# Fitting a nanobody to the surface of Rpo7

How does a binder grip a surface where greasy side chains, bare backbone and charged groups lie side by side? Nonpolar patches call for a close fit, while polar groups need partners to replace the water they lose. That was the problem posed by this site on Rpo7, a DNA-directed RNA polymerase subunit from the Stenosarchaea group.

Target sequence: MYKRVRLTDTVEVPPKHLADVSNERVKALLQDKLEGRMDEDVGSVVSVIDVHDIGEGAVLPNRPGVYYEAEFDALTYDPDMQEVIDGTVVETVEFGAFVGIGPVDGLLHVSQITDEYLTFDGANQQLASSDSDKTLGVDDAVRARIVTKSIDERNPRDSKIGLTAKQPGLGKHEWLESEQRRREQQGESVEEAN

Starting nanobody: EVQLVESGGGLVQPGGSLRLSCTASGMISNVRAMGWYRQAPGNQRELAATITSLGYLNYADSVKGRFTISRDKNTVYLQMNSLKPEDTAVYYCHLLRRSRSGRFINYWGQGTQVTVSS

A model of the two together, with the target as the first chain:
């Protein structure tokens, strides 16, 4: 879920910038620190918008810069467990597909894409079924469910979101549209016979 | 490298309308948001409107109900109605892209001047 929130956080202003501690400088430091990170309480910080207040500087032992507390607005996105979301494949690998879900990426493991057996076709950068003409490649639209969420405290940009598309109503949009078309044709035929 | 080209700025009377457009070109992958920021003389650059990859719309309170952001692929539009002298600013196109390392990269256009004056 996207939200616009008011946050407080600290940034270290390096010695080379101490003569110019402006809202614009602090915003740039906050963007570098926060954008793309996933936090357990806030979710993903998508964009640092406006800096409203910059506190007094503080010096910490063994740190060369000055620390400032800033109050700012941010756009955030917090993916919920079990949420169904539409995404776009951004990369395929042997073990699955990375899917862009809003501002973050999730992993759709090859065993979670469809009931069919898929293999990686490195030449075409796609996952392909040996049983049908189904494929999944970069830029394909998918509907998936969030089934795991793991925050990496050491490296928050490497946090893991696990996806599945192996449930009714989930999968590549192309496959869902084909299935919907088939059901409508069957429903129309049944209604006419009755 | 991503390049952003704005158009549609100009001089308009209070109550008038303008439509800004911005087209992104170059290596455009993993775009997660596009939008418009503005900067009046003597002020910091501030948000006017954002549209995210999932279609979420975020407006500054000062423009809600008067401005409408929309997006068609790599082009973002800002329809500005009921313009006020306080809307006078340079309007910058903004694009947010996610790198493979998970960092967000902010791209800015050169800006287009909007002047609201009688």
């Amino acid at each position: 879920m996207y939200k616009r929130v008011r946050l407080t956080d600290t940034v270290e202003v390096p010695p080379k910038h101490l003569a110019d501690v402006s809202n614009e400088r602090v915003k740039a430091l906050l963007q570098d620190k926060l954008e793309g990170r996933m936090d357990e309480d806030v979710g993903s910080v998508v964009s640092v918008i406006d800096v409203h207040d910059i506190g007094e500087g503080a010096v910490l032992p063994n740190r060369p810069g000055v620390y400032y507390e800033a109050e700012f607005d941010a756009l955030t996105y917090d993916p919920d467990m079990q949420e169904v979301i539409d995404g776009t494949v951004v990369e395929t690998v042997e073990f699955g597909a990375f899917v862009g879900i809003g501002p973050v990426d999730g992993l759709l493991h090859v065993s979670q894409i469809t009931d069919e057996y898929l293999t990686f076709d490195g030449a075409n950068q796609q996952l392909a079924s040996s049983d049908s003409d189904k494929t999944l490649g970069v830029d394909d639209a998918v509907r998936a469910r969030i089934v795991t969420k793991s925050i990496d405290e050491r490296n928050p940009r490497d946090s893991k979101i696990g996806l599945t598309a192996k449930q009714p109503g989930l999968g590549k949009h192309e496959w869902l549209e084909s299935e919907q078309r088939r059901r409508e044709q069957q429903g129309e035929s049944v209604e006419e016979a009755n | 490298e991503v390049q952003l080209v704005e158009s549609g700025g100009g001089l308009v009377q209070p109550g008038g309308s303008l439509r800004l457009s911005c087209t992104a070109s170059g290596m455009i992958s993993n775009v997660r948001a596009m939008g418009w920021y503005r900067q009046a003389p003597g002020n910091q650059r501030e948000l006017a409107a954002t549209i995210t990859s999932l279609g979420y719309l975020n407006y500054a309170d000062s423009v809600k109900g008067r401005f409408t952001i929309s997006r068609d692929k790599n082009t973002v539009y800002l329809q500005m109605n009921s313009l006020k002298p306080e809307d006078t600013a340079v309007y910058y196109c903004h694009l947010l892209r996610r790198s493979r390392s998970g960092r967000f990269i902010n791209y800015w256009g050169q800006g287009t001047q909007v002047t609201v004056s009688s």

Numbering runs sequentially along each chain, without an antibody scheme. Every structure and outcome here came from computational prediction, and none from experiment. Each mutant carried one swap and was compared with the template, the best design up to that point.

## 1. Y56I

Y56I, in CDR2, was predicted to diminish binding sharply. The nanobody's Tyr56 had rested against the target's Tyr2 and Leu75, and the mutant could not be placed reliably. Isoleucine is greasy too, but perhaps could not replace a broad, flat ring.

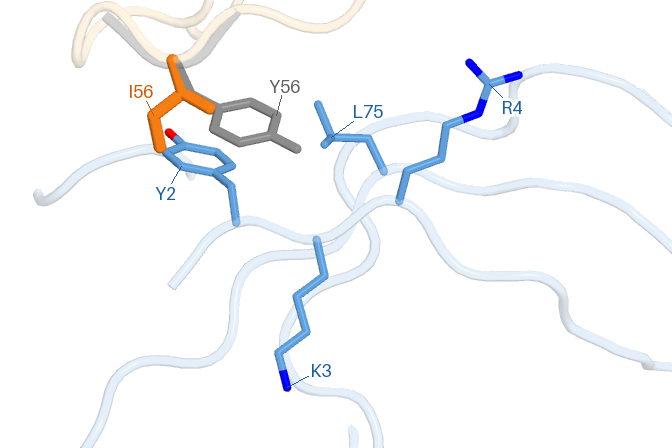
Y56I laid onto the template's pose near target Tyr2 and Leu75, with the old side chain gray, the new one orange and target residues blue. These views use one predicted model apiece and draw its polar contacts as dashes; only those that persist from model to model count as bonds in the text.

## 2. L54S

A large predicted loss of binding followed L54S. Leu54, also in CDR2, had nestled among the target's Tyr2, Tyr77, Ile85 and Gly102. No convincing complex emerged, and serine may have surrendered that packing without adequate compensation.

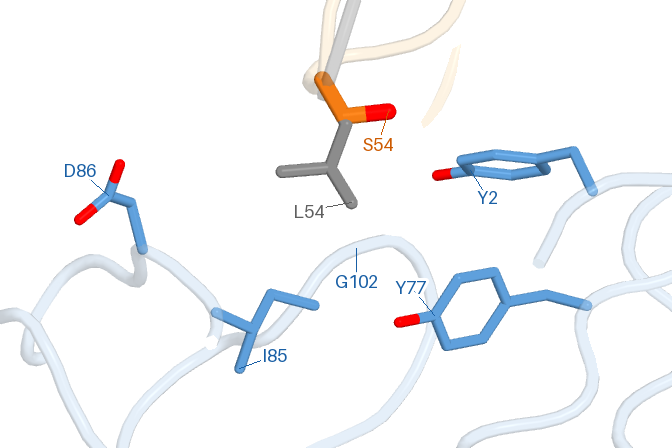
L54S overlaid on the template's pose, among target Tyr2, Tyr77, Ile85 and Gly102.

## 3. N58F

N58F was also predicted to diminish binding greatly. Asn58 of CDR2 had only grazed the target's Arg4 and Ile49. The mutant's placement was uncertain, but a rigid ring may have been too bulky here.

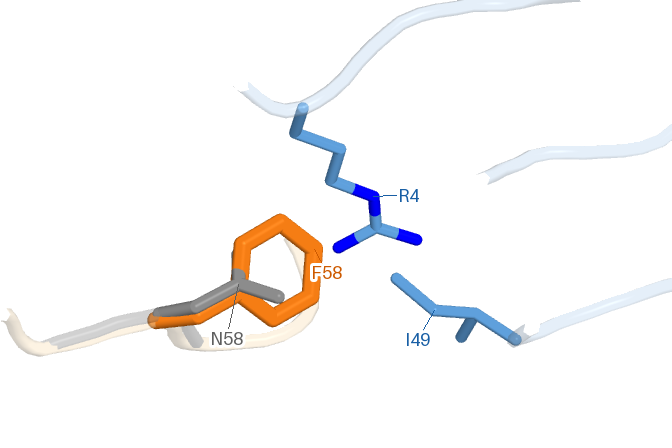
N58F superimposed on the template's pose, beside target Arg4 and Ile49.

## 4. Y56L

With Y56L, predicted binding fell steeply, and no dependable arrangement was found. Leucine branches farther from the backbone than isoleucine, yet apparently it could not replace the ring against the target's Tyr2 and Leu75 either.

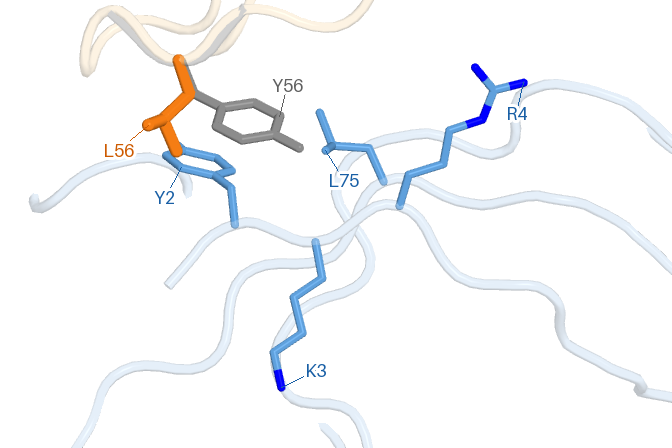
Y56L laid onto the template's pose near target Tyr2 and Leu75.

## 5. L96F

In CDR3, L96F was predicted to diminish binding severely. Leu96 had leaned on Val46 in a target strand, and the mutant had no trustworthy pose. Phenylalanine kept the nonpolar character, so size or shape was the likelier problem.

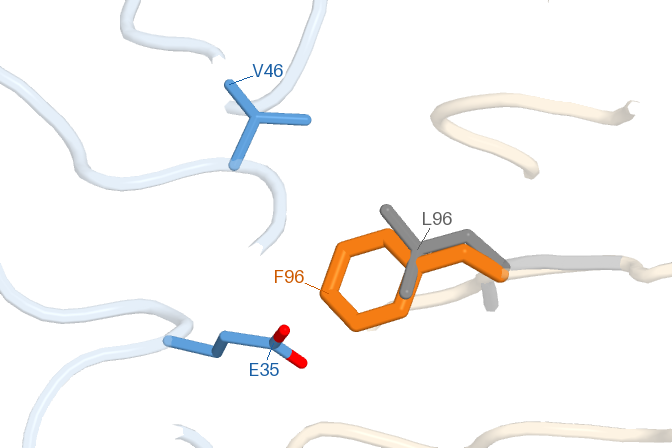
L96F overlaid on the template's pose, beside target Glu35 and Val46.

## 6. F104L

F104L brought a large drop in predicted binding. Phe104 of CDR3 had covered the target's Glu35, Gly36, Val46 and Pro103. The mutant's position was unresolved, and leucine was plausibly too small to span that patch.

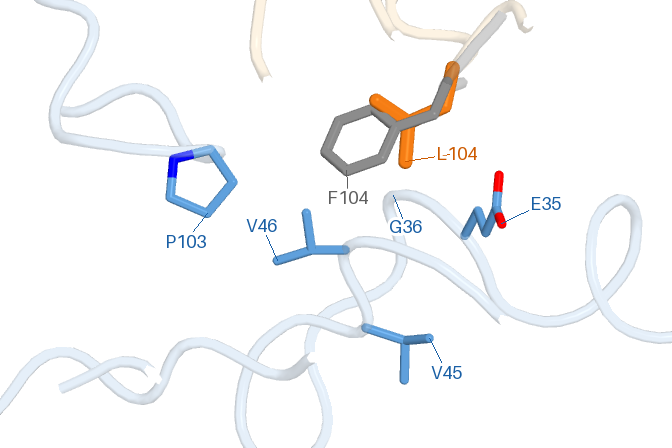
F104L superimposed on the template's pose, near target Glu35, Gly36, Val46 and Pro103.

## 7. G102N

G102N was predicted to diminish binding heavily. The nanobody's Gly102, in CDR3, had merely brushed the target's Glu35, Gly36 and Arg157, which hardly explained why the mutant docked so uncertainly. Perhaps the loop needed glycine's backbone freedom.

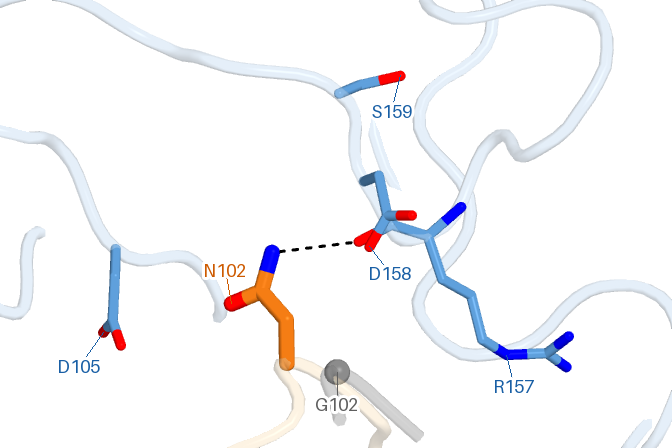
G102N with target Asp105, Arg157, Asp158 and Ser159.

## 8. N58P

N58P was predicted to diminish binding, though less drastically than N58F, and it too lacked a reliable pose. Asparagine had offered little target contact to lose, so proline may instead have strained the nanobody's backbone.

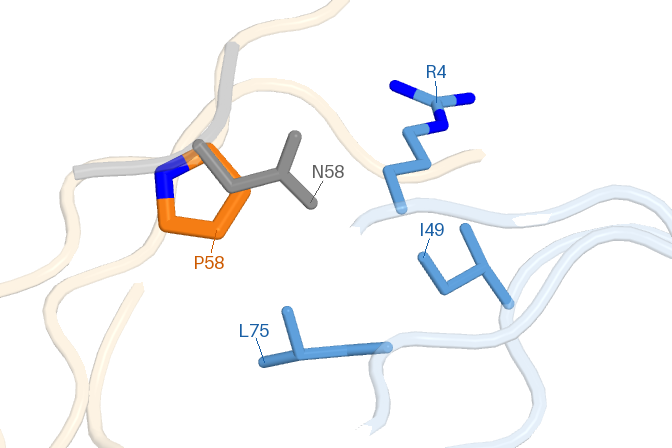
N58P laid onto the template's pose near target Arg4, Ile49 and Leu75.

## 9. R32S

Predicted binding dropped sharply with R32S, in CDR1. Arg32 had formed a salt bridge with the target's Asp105, lain against Pro103 and hydrogen-bonded to the backbone of Gly102 and Pro103. No credible complex remained, probably because serine lacks both the reach and the charge.

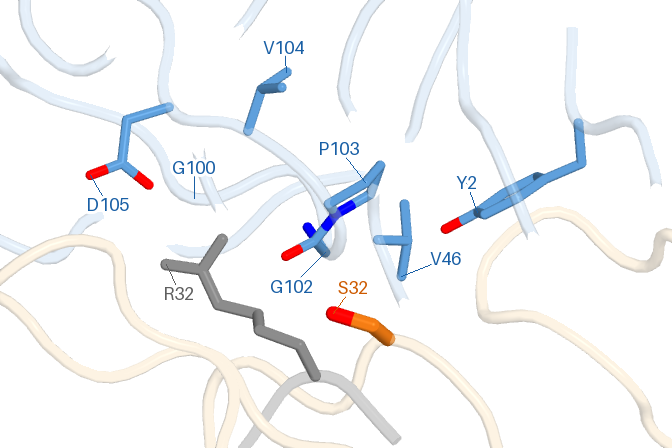
R32S facing target Gly102, Pro103, Val104 and Asp105.

## 10. L96I

L96I was predicted to boost binding and became the template. Where leucine had touched the target's Val46, isoleucine settled against Ser47. Meanwhile, the nanobody's Arg32 and Arg98 lost hydrogen bonds to the backbone of target Pro103. The contacts alone did not explain the gain, although isoleucine's branching may have suited the space better.

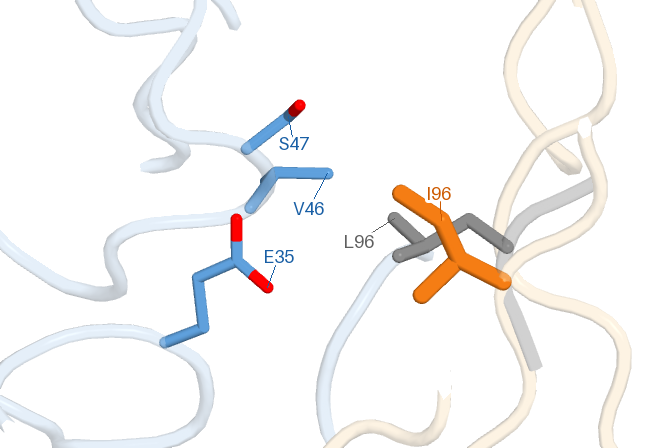
L96I beside target Glu35, Val46 and Ser47.

## 11. Y56A

On this new template, Y56A was predicted to diminish binding greatly, leaving no well-defined complex. A lone methyl group presumably could not replace the ring's contact with the target's Tyr2 and Leu75.

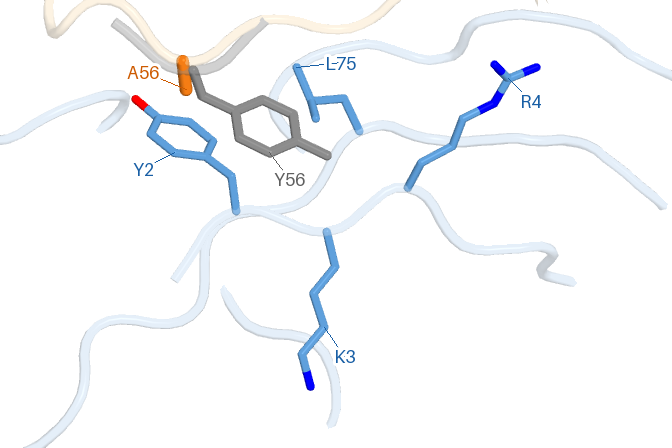
Y56A overlaid on the template's pose near target Tyr2 and Leu75.

## 12. F104W

F104W caused a steep fall in predicted binding, and the mutant could not be positioned with confidence. With both a smaller and a larger replacement faring badly, the target patch around Gly36, Val46 and Pro103 seemed closely matched to phenylalanine.

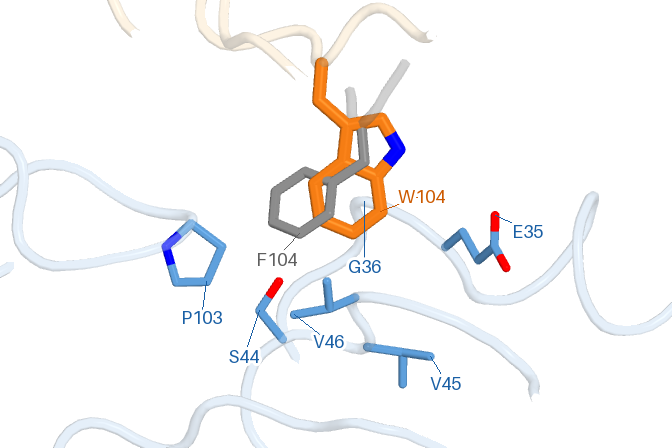
F104W with target Glu35, Gly36, Val46 and Pro103.

## 13. L54D

L54D was predicted to boost binding and joined L96I in the template. Aspartate gave up leucine's contacts with the target's Tyr77 and Ile85, but stayed against Tyr2 and Gly102 and added a hydrogen bond to Tyr2. The nanobody's Arg32 and Arg98 regained their bonds to the target's Pro103 backbone, while its Gln44 lost touch with Asn23.

Aspartate may have paid for the lost packing with a bond that the shorter serine could not make as well. Serine, however, had been tried before L96I was present.

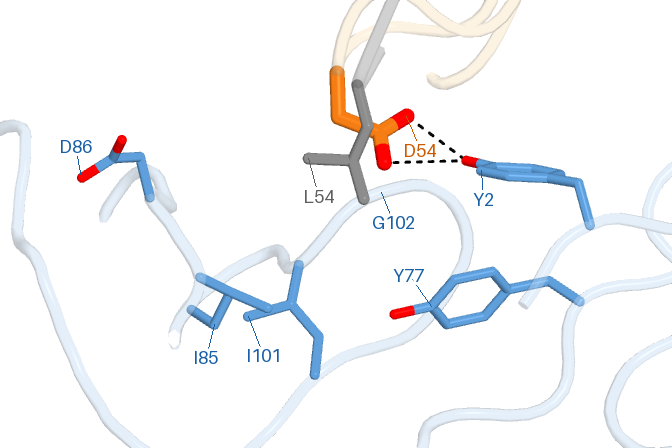
L54D among target Tyr2, Tyr77, Ile85 and Gly102.

## 14. Y56T

Y56T was predicted to diminish binding markedly, again without a dependable pose. Threonine offered a hydroxyl, as tyrosine had, but no ring to lay against the target's Tyr2 and Leu75, a lack shared by every replacement tried here.

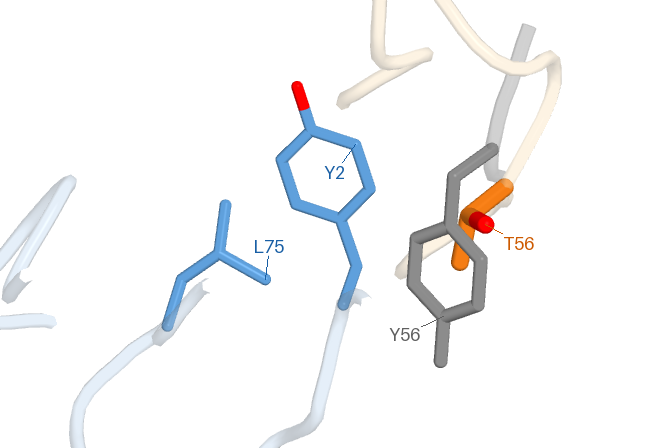
Y56T beside target Tyr2 and Leu75.

## 15. N106S

A large loss of predicted binding came with N106S. Asn106 of CDR3 had hydrogen-bonded to the target's Glu35, whereas serine made no lasting contact. Its hydroxyl probably fell short of the carboxylate.

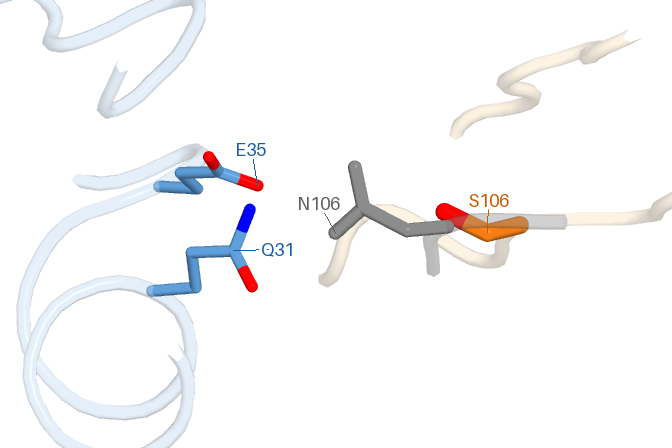
N106S near target Gln31 and Glu35.

## 16. N58L

N58L was predicted to boost binding and was carried into the template. Asparagine had skimmed the target's Arg4, Ile49 and Leu75, but leucine sat against Leu75. The gain came even though the nanobody's Arg98 lost its bond to the target's Pro103 backbone. Leucine likely supplied nonpolar contact without phenylalanine's bulk or proline's constraint, though those were tried on the starting design.

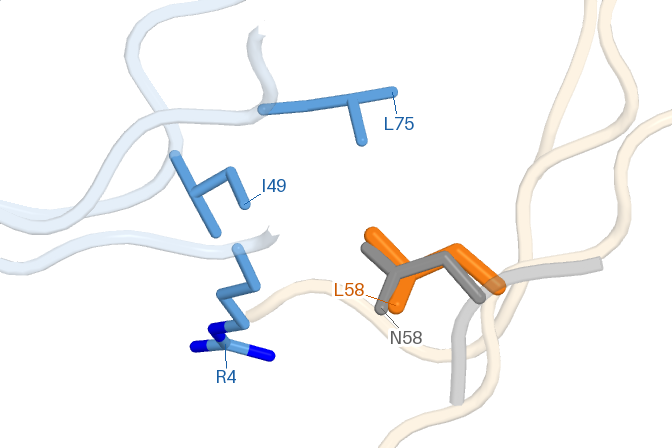
N58L beside target Arg4, Ile49 and Leu75.

## 17. S53M

S53M left predicted binding essentially unchanged and was not kept. Ser53 of CDR2 had hydrogen-bonded to the backbone of target Gly102, while methionine found no stable partner. A new salt bridge between the nanobody's Arg100 and the target's Glu91 may have offset the loss.

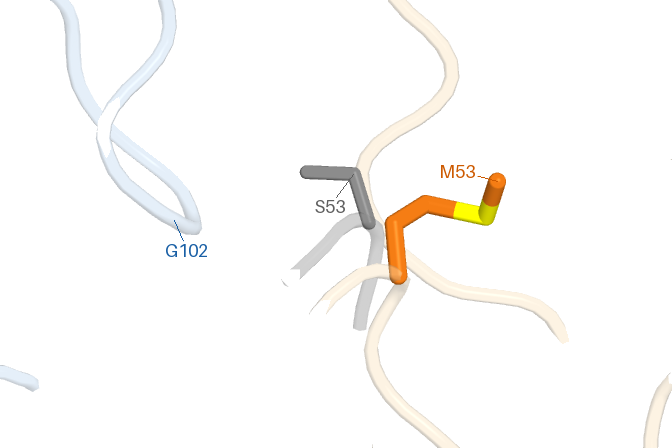
S53M near target Gly102.

## 18. G102Y

G102Y was predicted to diminish binding, so the template stood. The nanobody's glycine had lightly touched the target's Gly36 and Arg157, and tyrosine lay against Arg157. As with asparagine, adding a side chain may have disturbed the loop, here outweighing the extra contact.

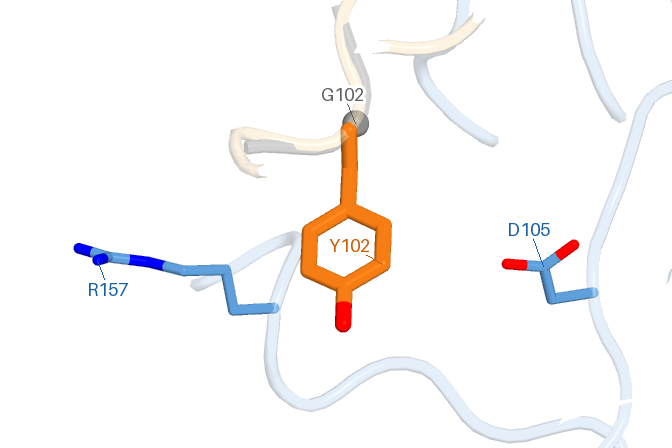
G102Y with target Asp105 and Arg157.

## What Rpo7 asked of a binder

The best design combined L54D, N58L and L96I. It had a confidently modelled interface and was predicted to bind far better than the starting nanobody.

Final nanobody: EVQLVESGGGLVQPGGSLRLSCTASGMISNVRAMGWYRQAPGNQRELAATITSDGYLLYADSVKGRFTISRDKNTVYLQMNSLKPEDTAVYYCHLIRRSRSGRFINYWGQGTQVTVSS

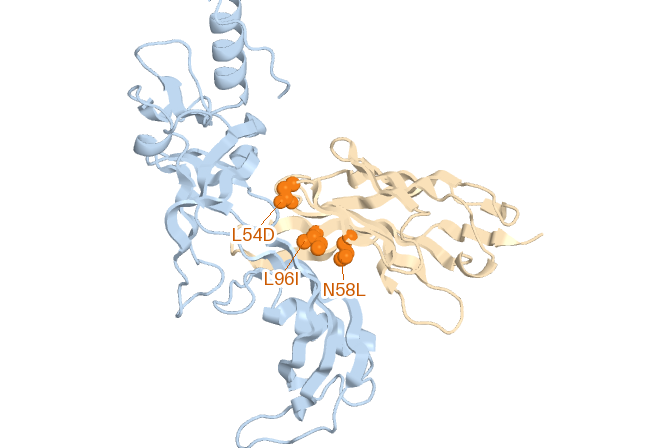
The whole final complex, with the target pale blue, the nanobody pale orange and side chains that differ from the start as orange spheres.

The predictions favored two aromatic anchors on the nanobody: Tyr56 against the target's Tyr2 and Leu75, and Phe104 over its Glu35, Gly36, Val46 and Pro103. Branched nonpolar side chains suited the supporting positions, with leucine at 58 and isoleucine at 96.

They also favored polar groups that reached a partner. The nanobody's Arg32 engaged the target's Asp105 and nearby backbone, its Asp54 bonded to Tyr2, and its Asn106 to Glu35. Its Arg98 and Arg103 formed salt bridges with target Asp105 and Asp32 respectively, though neither was varied.

Within the nanobody, position 53 tolerated methionine, but the predictions argued against removing the ring at 56, resizing the one at 104, putting serine at 32, 54 or 106, placing phenylalanine at 58 or 96 or proline at 58, and replacing the glycine at 102.